The target is an ACT domain-containing protein from an Armatimonadota bacterium.

Target sequence: MYNEVRVFVENKPGKLSRVVELLGNAHIDLLALDVADEGQYGVFKILTAEPDRARQVLADAGMTVAFNRVAVIEIEDKPGGLIGLANALERGGLNVTEAYGCILERGKRALFVIKGENLEAIESAASEAGLKSLESLE

Starting nanobody, numbered sequentially along the chain: QWQLVESGGGLVQAGGSLRLSCTASGFPYRPLLEGWYRQTAGNEREWVAFIFQNGTAYYADSVKGRFTISRDNAKNTVYLQMNSLKPEDTAVYYCATLDPESPTRFSWGQGTPVTVSS

Modelled complex:
């Protein structure tokens, strides 16, 4: 399991650019960024190799920041690289509520980030499919 | 494992004021976001106001300039000061919080009814 960084913001212009600026000035790479609009507030979902540093930098700037637990699965970055994982999740009857990916090494390595009700079962299903679950990205 | 208890609701004449309180019990109490929703019978809960950890507050258009959200961290209490009340403000008011341990789901209070008579 891994910590995704979540930033909770009021719906005002400039909040995304401020987050990116803060992390950039701290030399924290963004591996993935997702933006969710909850109607009355927004959520930035950040995957980084340095989740503790990112949280601290953003919190010190007065932002509302939390961790969200996710599964991070390493896959091949090529056509069909998700098939083994998708089949394992289906066989387990596992409910996936969110998923996104990012490329680590083009044509070779990618990450697939999964959110669901049972992260332990999701990681076990990935392992049975011969896939690696990551607890560190450093 | 926070328990949220609202108070301060009641019957008030149009143009009047009420102050709602929401007190949290449970340790540790460090919410990501605190706020108020309201609900009339047969309708979904309607957002009223939020306050962030840094004290920034914002409001639904229907209550801007009339309602003020504030926080007393020493008492683990969030307030909703409701001024210039209108009959359409009649509802059950719910306190809502985001817990840093479960940041995807609000915790809710039991609600406090507010009736604004014309």

All structures and binding changes described here came from computational predictions, not from measurements.

## Phe52Tyr

The first mutant, Phe52Tyr in the nanobody's CDR2, was predicted to bind worse than its parent, the starting design. Phe52 had rested against target residues Phe8, Val9 and Glu10, and with tyrosine the nanobody could not be placed reliably. Tyrosine adds only a hydroxyl, so this spot may lack the room or the hydrogen-bond partner that the group needs.

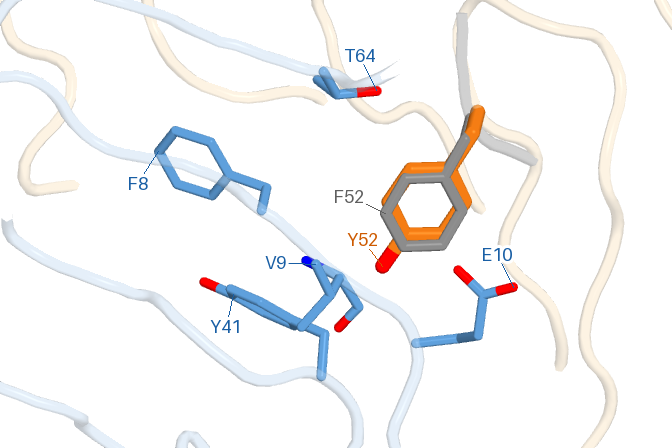
Phe52Tyr overlaid on the parent's pose, with the old side chain in gray, the new one in orange, and target residues including Phe8, Val9 and Glu10 in blue. These views use one predicted model apiece and draw its polar contacts as dashes; some don't hold up in repeat predictions, and the text doesn't count them.

## Gln53Ile

Next door in CDR2, Gln53Ile lowered predicted affinity. The glutamine had lain against the target's Thr64, while the mutant gave no dependable complex. A rigid, branched hydrocarbon may suit that partly polar neighbor less well than a flexible amide does.

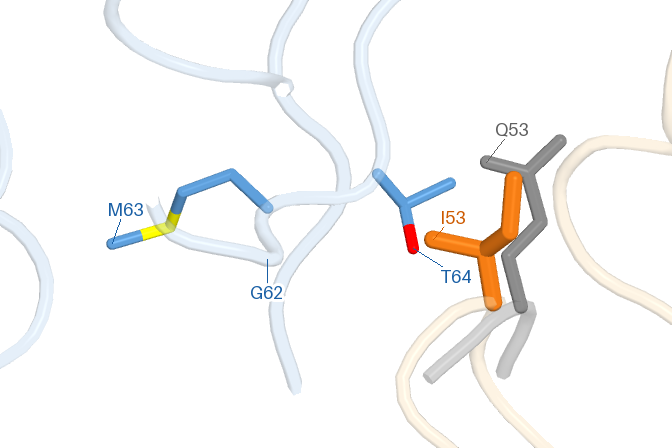
Gln53Ile beside target residues Gly62, Met63 and Thr64.

## Thr104Ala

In CDR3, Thr104Ala was predicted to impair binding. Thr104 had only grazed the target's Arg6 and Asn68, yet alanine left the binding mode uncertain. Such light contacts do not readily explain the loss.

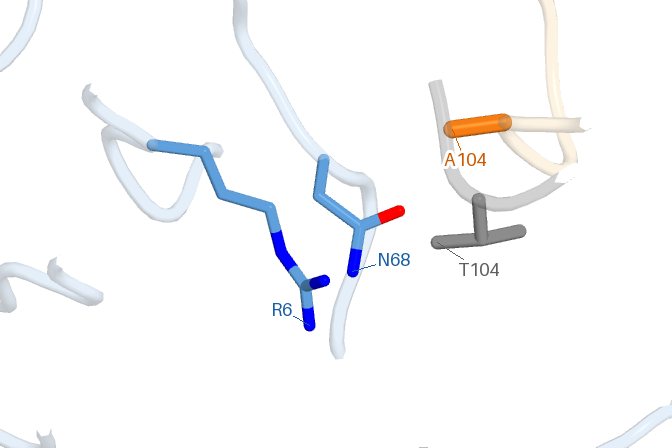
Thr104Ala overlaid on the parent's pose, near target residues Arg6 and Asn68.

## Thr104Gly

Removing the same side chain entirely, with Thr104Gly, also gave lower predicted affinity. No trustworthy pose emerged to compare with threonine's faint contacts to target Arg6 and Asn68. Since alanine and glycine both lack threonine's branch and hydroxyl, those features may help shape CDR3.

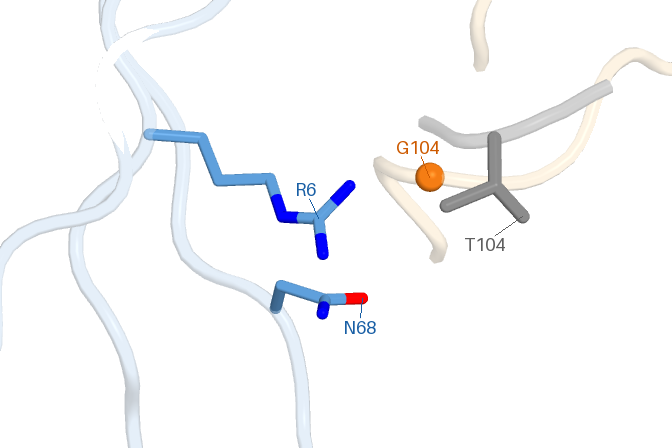
Thr104Gly with target residues Arg6 and Asn68.

## Leu98Phe

The CDR3 mutant Leu98Phe was predicted to bind worse. In the parent, Leu98 nestled against the aromatic rings of the target's Phe8 and Tyr41. Phenylalanine kept the position hydrophobic but yielded no clear docking arrangement, perhaps because its broad, flat ring fitted the space poorly.

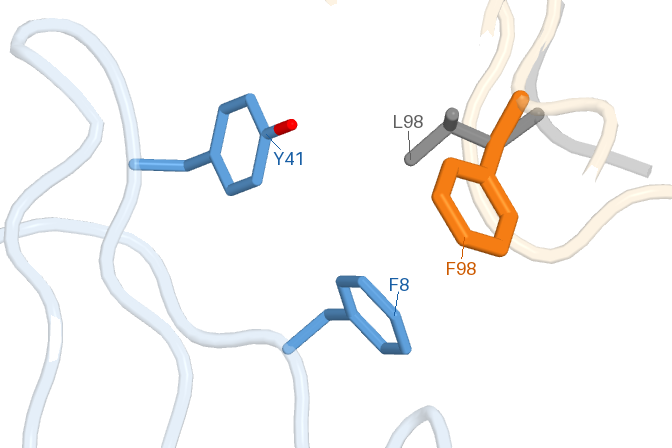
Leu98Phe overlaid on the parent's pose, with target residues Phe8 and Tyr41.

## Leu98Gly

Leu98Gly was likewise predicted to impair binding. Glycine had no side chain to offer target Phe8 and Tyr41, and the nanobody's placement became unreliable. Together, the two substitutions suggest that this position prefers a hydrophobic group of about leucine's size and shape.

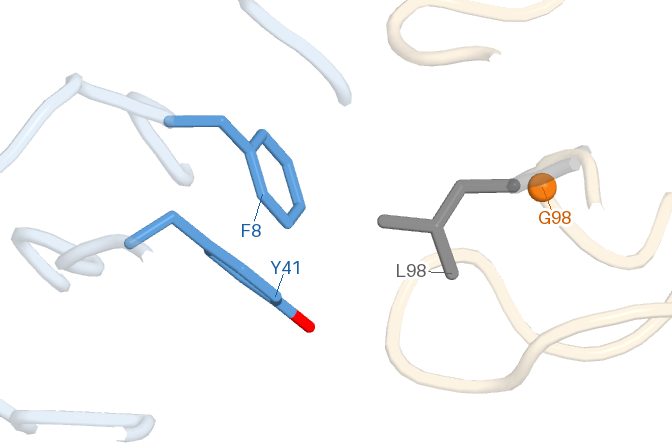
Leu98Gly superimposed on the parent's pose, beside target residues Phe8 and Tyr41.

## Leu32Met

Predicted affinity was lower with Leu32Met, a mutation in CDR1. Leu32 had covered a patch formed by target Phe8, Thr64 and Ala66, whereas the mutant had no well-defined pose. Methionine is similarly greasy but longer and more flexible, so leucine's compact branch may have mattered.

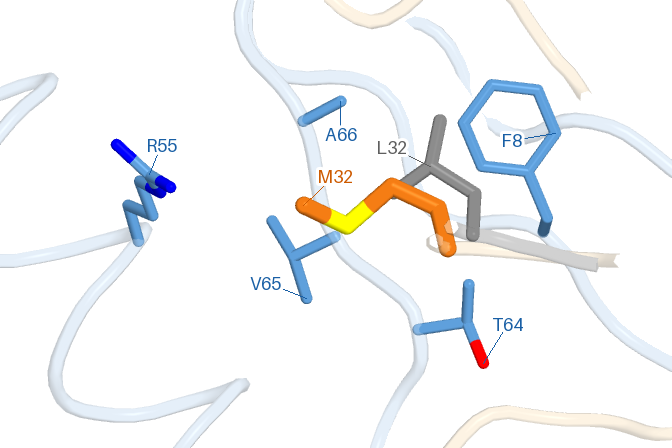
Leu32Met among target residues including Phe8, Thr64 and Ala66.

## Leu32Phe

With Leu32Phe, the nanobody was again predicted to bind worse than the parent. The modelled complex was too uncertain to show whether the ring could take over leucine's contacts with target Phe8, Thor64 and Ala66. As with methionine, hydrophobicity alone seemed insufficient.

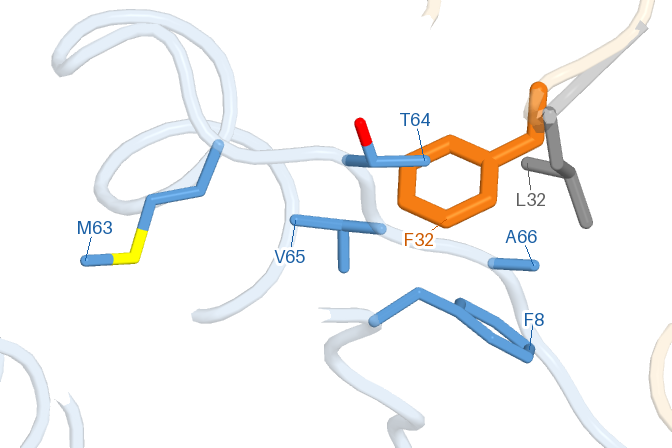
Leu32Phe overlaid on the parent's pose, with target Phe8 and the stretch from Met63 to Ala66.

## Phe50Val

The CDR2 mutation Phe50Val was predicted to impair binding. Phe50 had leaned on Gln40 and Tyr41 in a target loop, and the valine mutant could not be positioned with confidence. The much shorter side chain probably could not cover the same surface.

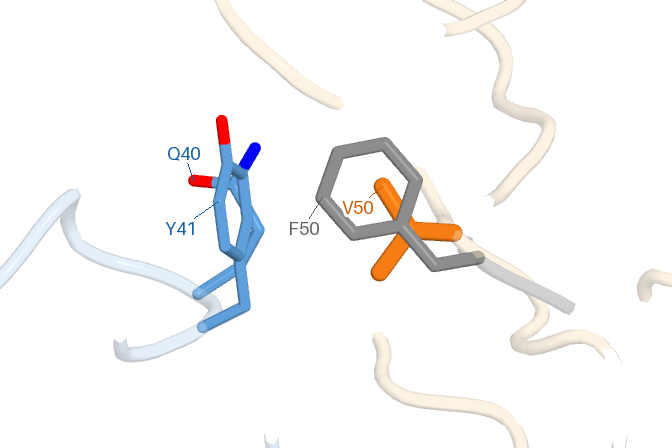
Phe50Val facing target residues Gln40 and Tyr41.

## Tyr58Glu

Tyr58Glu, also in CDR2, left predicted affinity about the same, and the parent was retained. Tyr58 had sat against target Glu10 and Gln40 and made a hydrogen bond to the Gln40 backbone. Glutamate gave up the Gln40 contacts and formed a salt bridge with the target's Lys12, but it also pressed a negative charge close to Glu10. The gains and costs may have roughly cancelled.

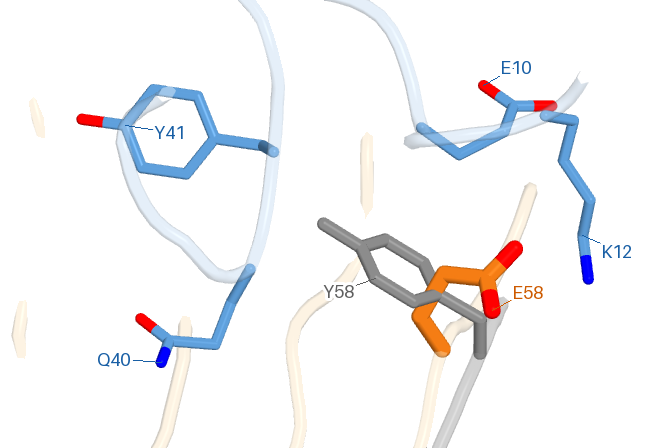
Tyr58Glu with target residues Glu10, Lys12, Gln40 and Tyr41.

## Asn54Thr

The Asn54Thr mutant had lower predicted affinity. Asn54, in CDR2, had formed a hydrogen bond to the backbone of target Gly62, and threonine produced no convincing bound arrangement. Its shorter, branched side chain may have missed that bond or disturbed the turn of the loop.

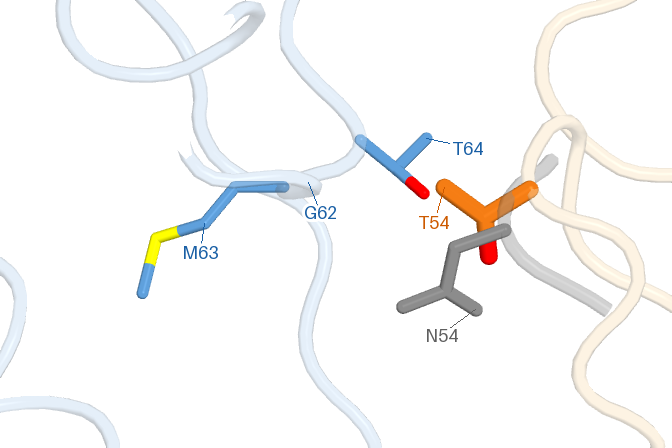
Asn54Thr near target residues Gly62, Met63 and Thr64.

## Tyr58Thr

Tyr58Thr was predicted to improve binding greatly, and this mutant became the parent. Threonine only brushed target Glu10 and Gln40, giving up tyrosine's close contact and its hydrogen bond.

The gains appeared elsewhere. The nanobody's Gln53 made a backbone hydrogen bond to target Thr64, its Thr56 settled against target Glu10, and its Pro103 met target Ala66, although its Asn54 lost the hydrogen bond to target Gly62. A small, neutral residue at position 58 may have let the surrounding loops seat better, without the charge conflict that glutamate brought.

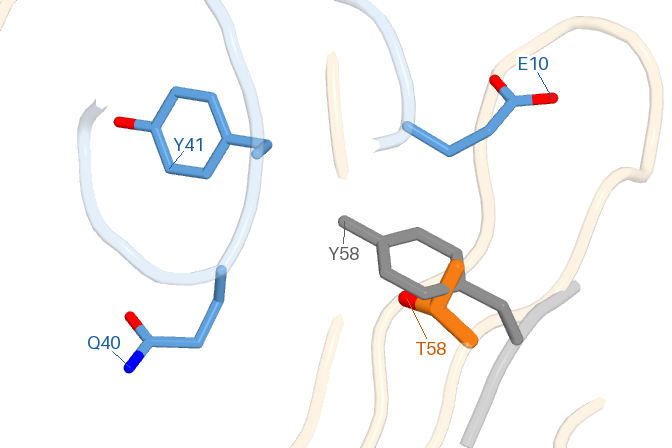
Tyr58Thr with target residues Glu10, Gln40 and Tyr41.

## Ser102Asn

Added on top of Tyr58Thr, the CDR3 mutation Ser102Asn gave much higher predicted affinity and was carried forward too. Ser102 had made no consistent contact with the target, while asparagine just reached the target's Asn68 and Lys115. A longer side chain ending in an amide plausibly suits those polar neighbors, but such slight contacts do not account for the size of the gain.

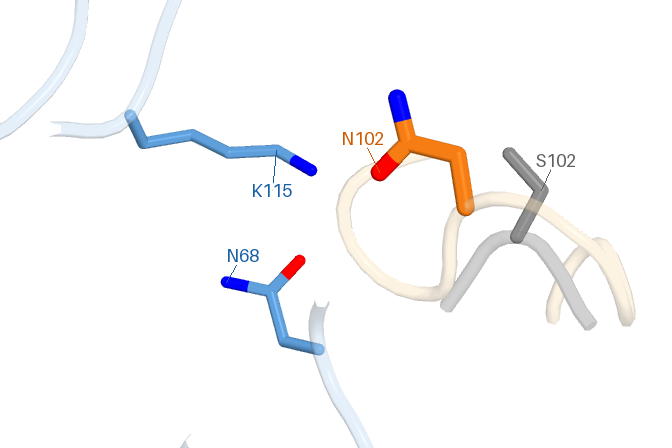
Ser102Asn beside target residues Asn68 and Lys115.

## Thr104Gly, revisited

In the parent now carrying Thr58 and Asn102, Thr104Gly was again predicted to impair binding, and it was not kept. Threonine had lightly touched target Arg6, Asn68, Glu98 and Lys115, whereas glycine retained only a glancing contact with Arg6. The same result in both backgrounds suggests that threonine contributes through weak contacts, by restraining CDR3, or both.

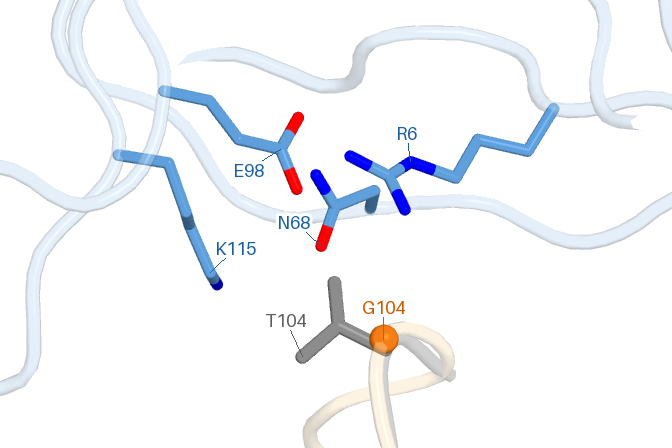
Thr104Gly with target residues Arg6, Asn68, Glu98 and Lys115.

## Pro103Gly

The CDR3 mutant Pro103Gly was predicted to bind far worse than the parent. Proline had fitted against target Ala66 and Asn68, while glycine merely skimmed target Phe8 and Tyr41.

The effects spread across the interface. The nanobody's Leu33, Phe52 and Asn54 lost their close contacts with target Phe8, Tyr41 and Gly62, respectively, although its Leu32 gained one with target Thr64. Proline's ring probably supplied both a contact surface and a stiffness that kept the nanobody aligned.

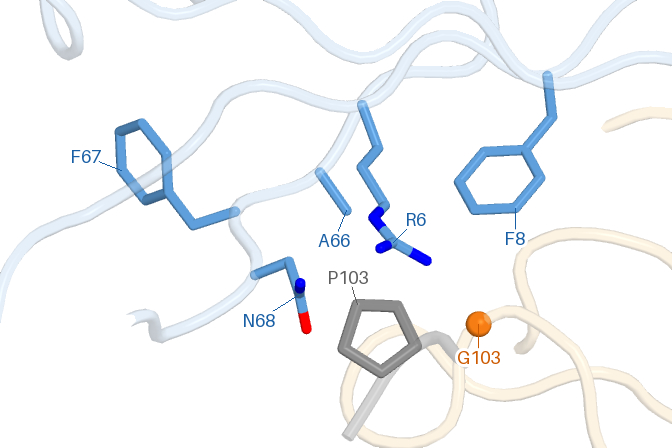
Pro103Gly among target residues including Phe8, Ala66 and Asn68.

## What this target wants from a binder

The best design combined Tyr58Thr and Ser102Asn. It was predicted to bind far better than the starting nanobody, with a confidently modelled interface.

Final sequence: QWQLVESGGGLVQAGGSLRLSCTASGFPYRPLLEGWYRQTAGNEREWVAFIFQNGTATYADSVKGRFTISRDNAKNTVYLQMNSLKPEDTAVYYCATLDPENPTRFSWGQGTPVTVSS

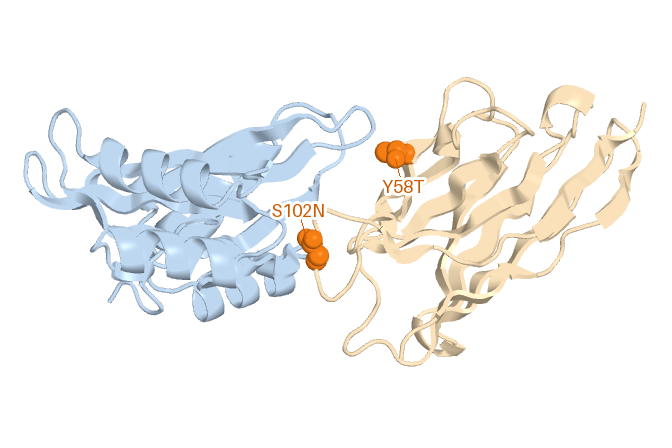
The whole final complex, with the target in pale blue, the nanobody in pale orange, and the side chains from Tyr58Thr and Ser102Asn as orange spheres.

The predictions favored hydrophobic cover for the target's Phe8, on a strand, and Tyr41, in a loop. In the final nanobody, Leu33 and Phe52 contacted both, Leu98 met Phe8, and Phe50 and Phe106 met Tyr41. The binder's Trp47 and Phe50 lay against target Gln40, and its Leu32 against target Ala66. Shape appeared to matter, as leucine at 32 and 98 and phenylalanine at 50 and 52 outranked every replacement tried.

Around that core, the predictions favored neutral polar residues. The binder's Gln53 and Asn54 made backbone hydrogen bonds with target Thr64 and Gly62, respectively, and its Thr56 rested on target Glu10. Position 58 did best with a small threonine. In CDR3, the preferred run was Asn102, Pro103 and Thr104, with the proline seated on target Ala66 and Asn68.

The predictions argued against resizing the tested core side chains, adding a hydroxyl at 52, placing beta-branched residues at 53 or 54, trimming Thr104, and putting glycine at 98 or especially 103. A negative charge at 58, beside the target's Glu10, brought no net predicted benefit.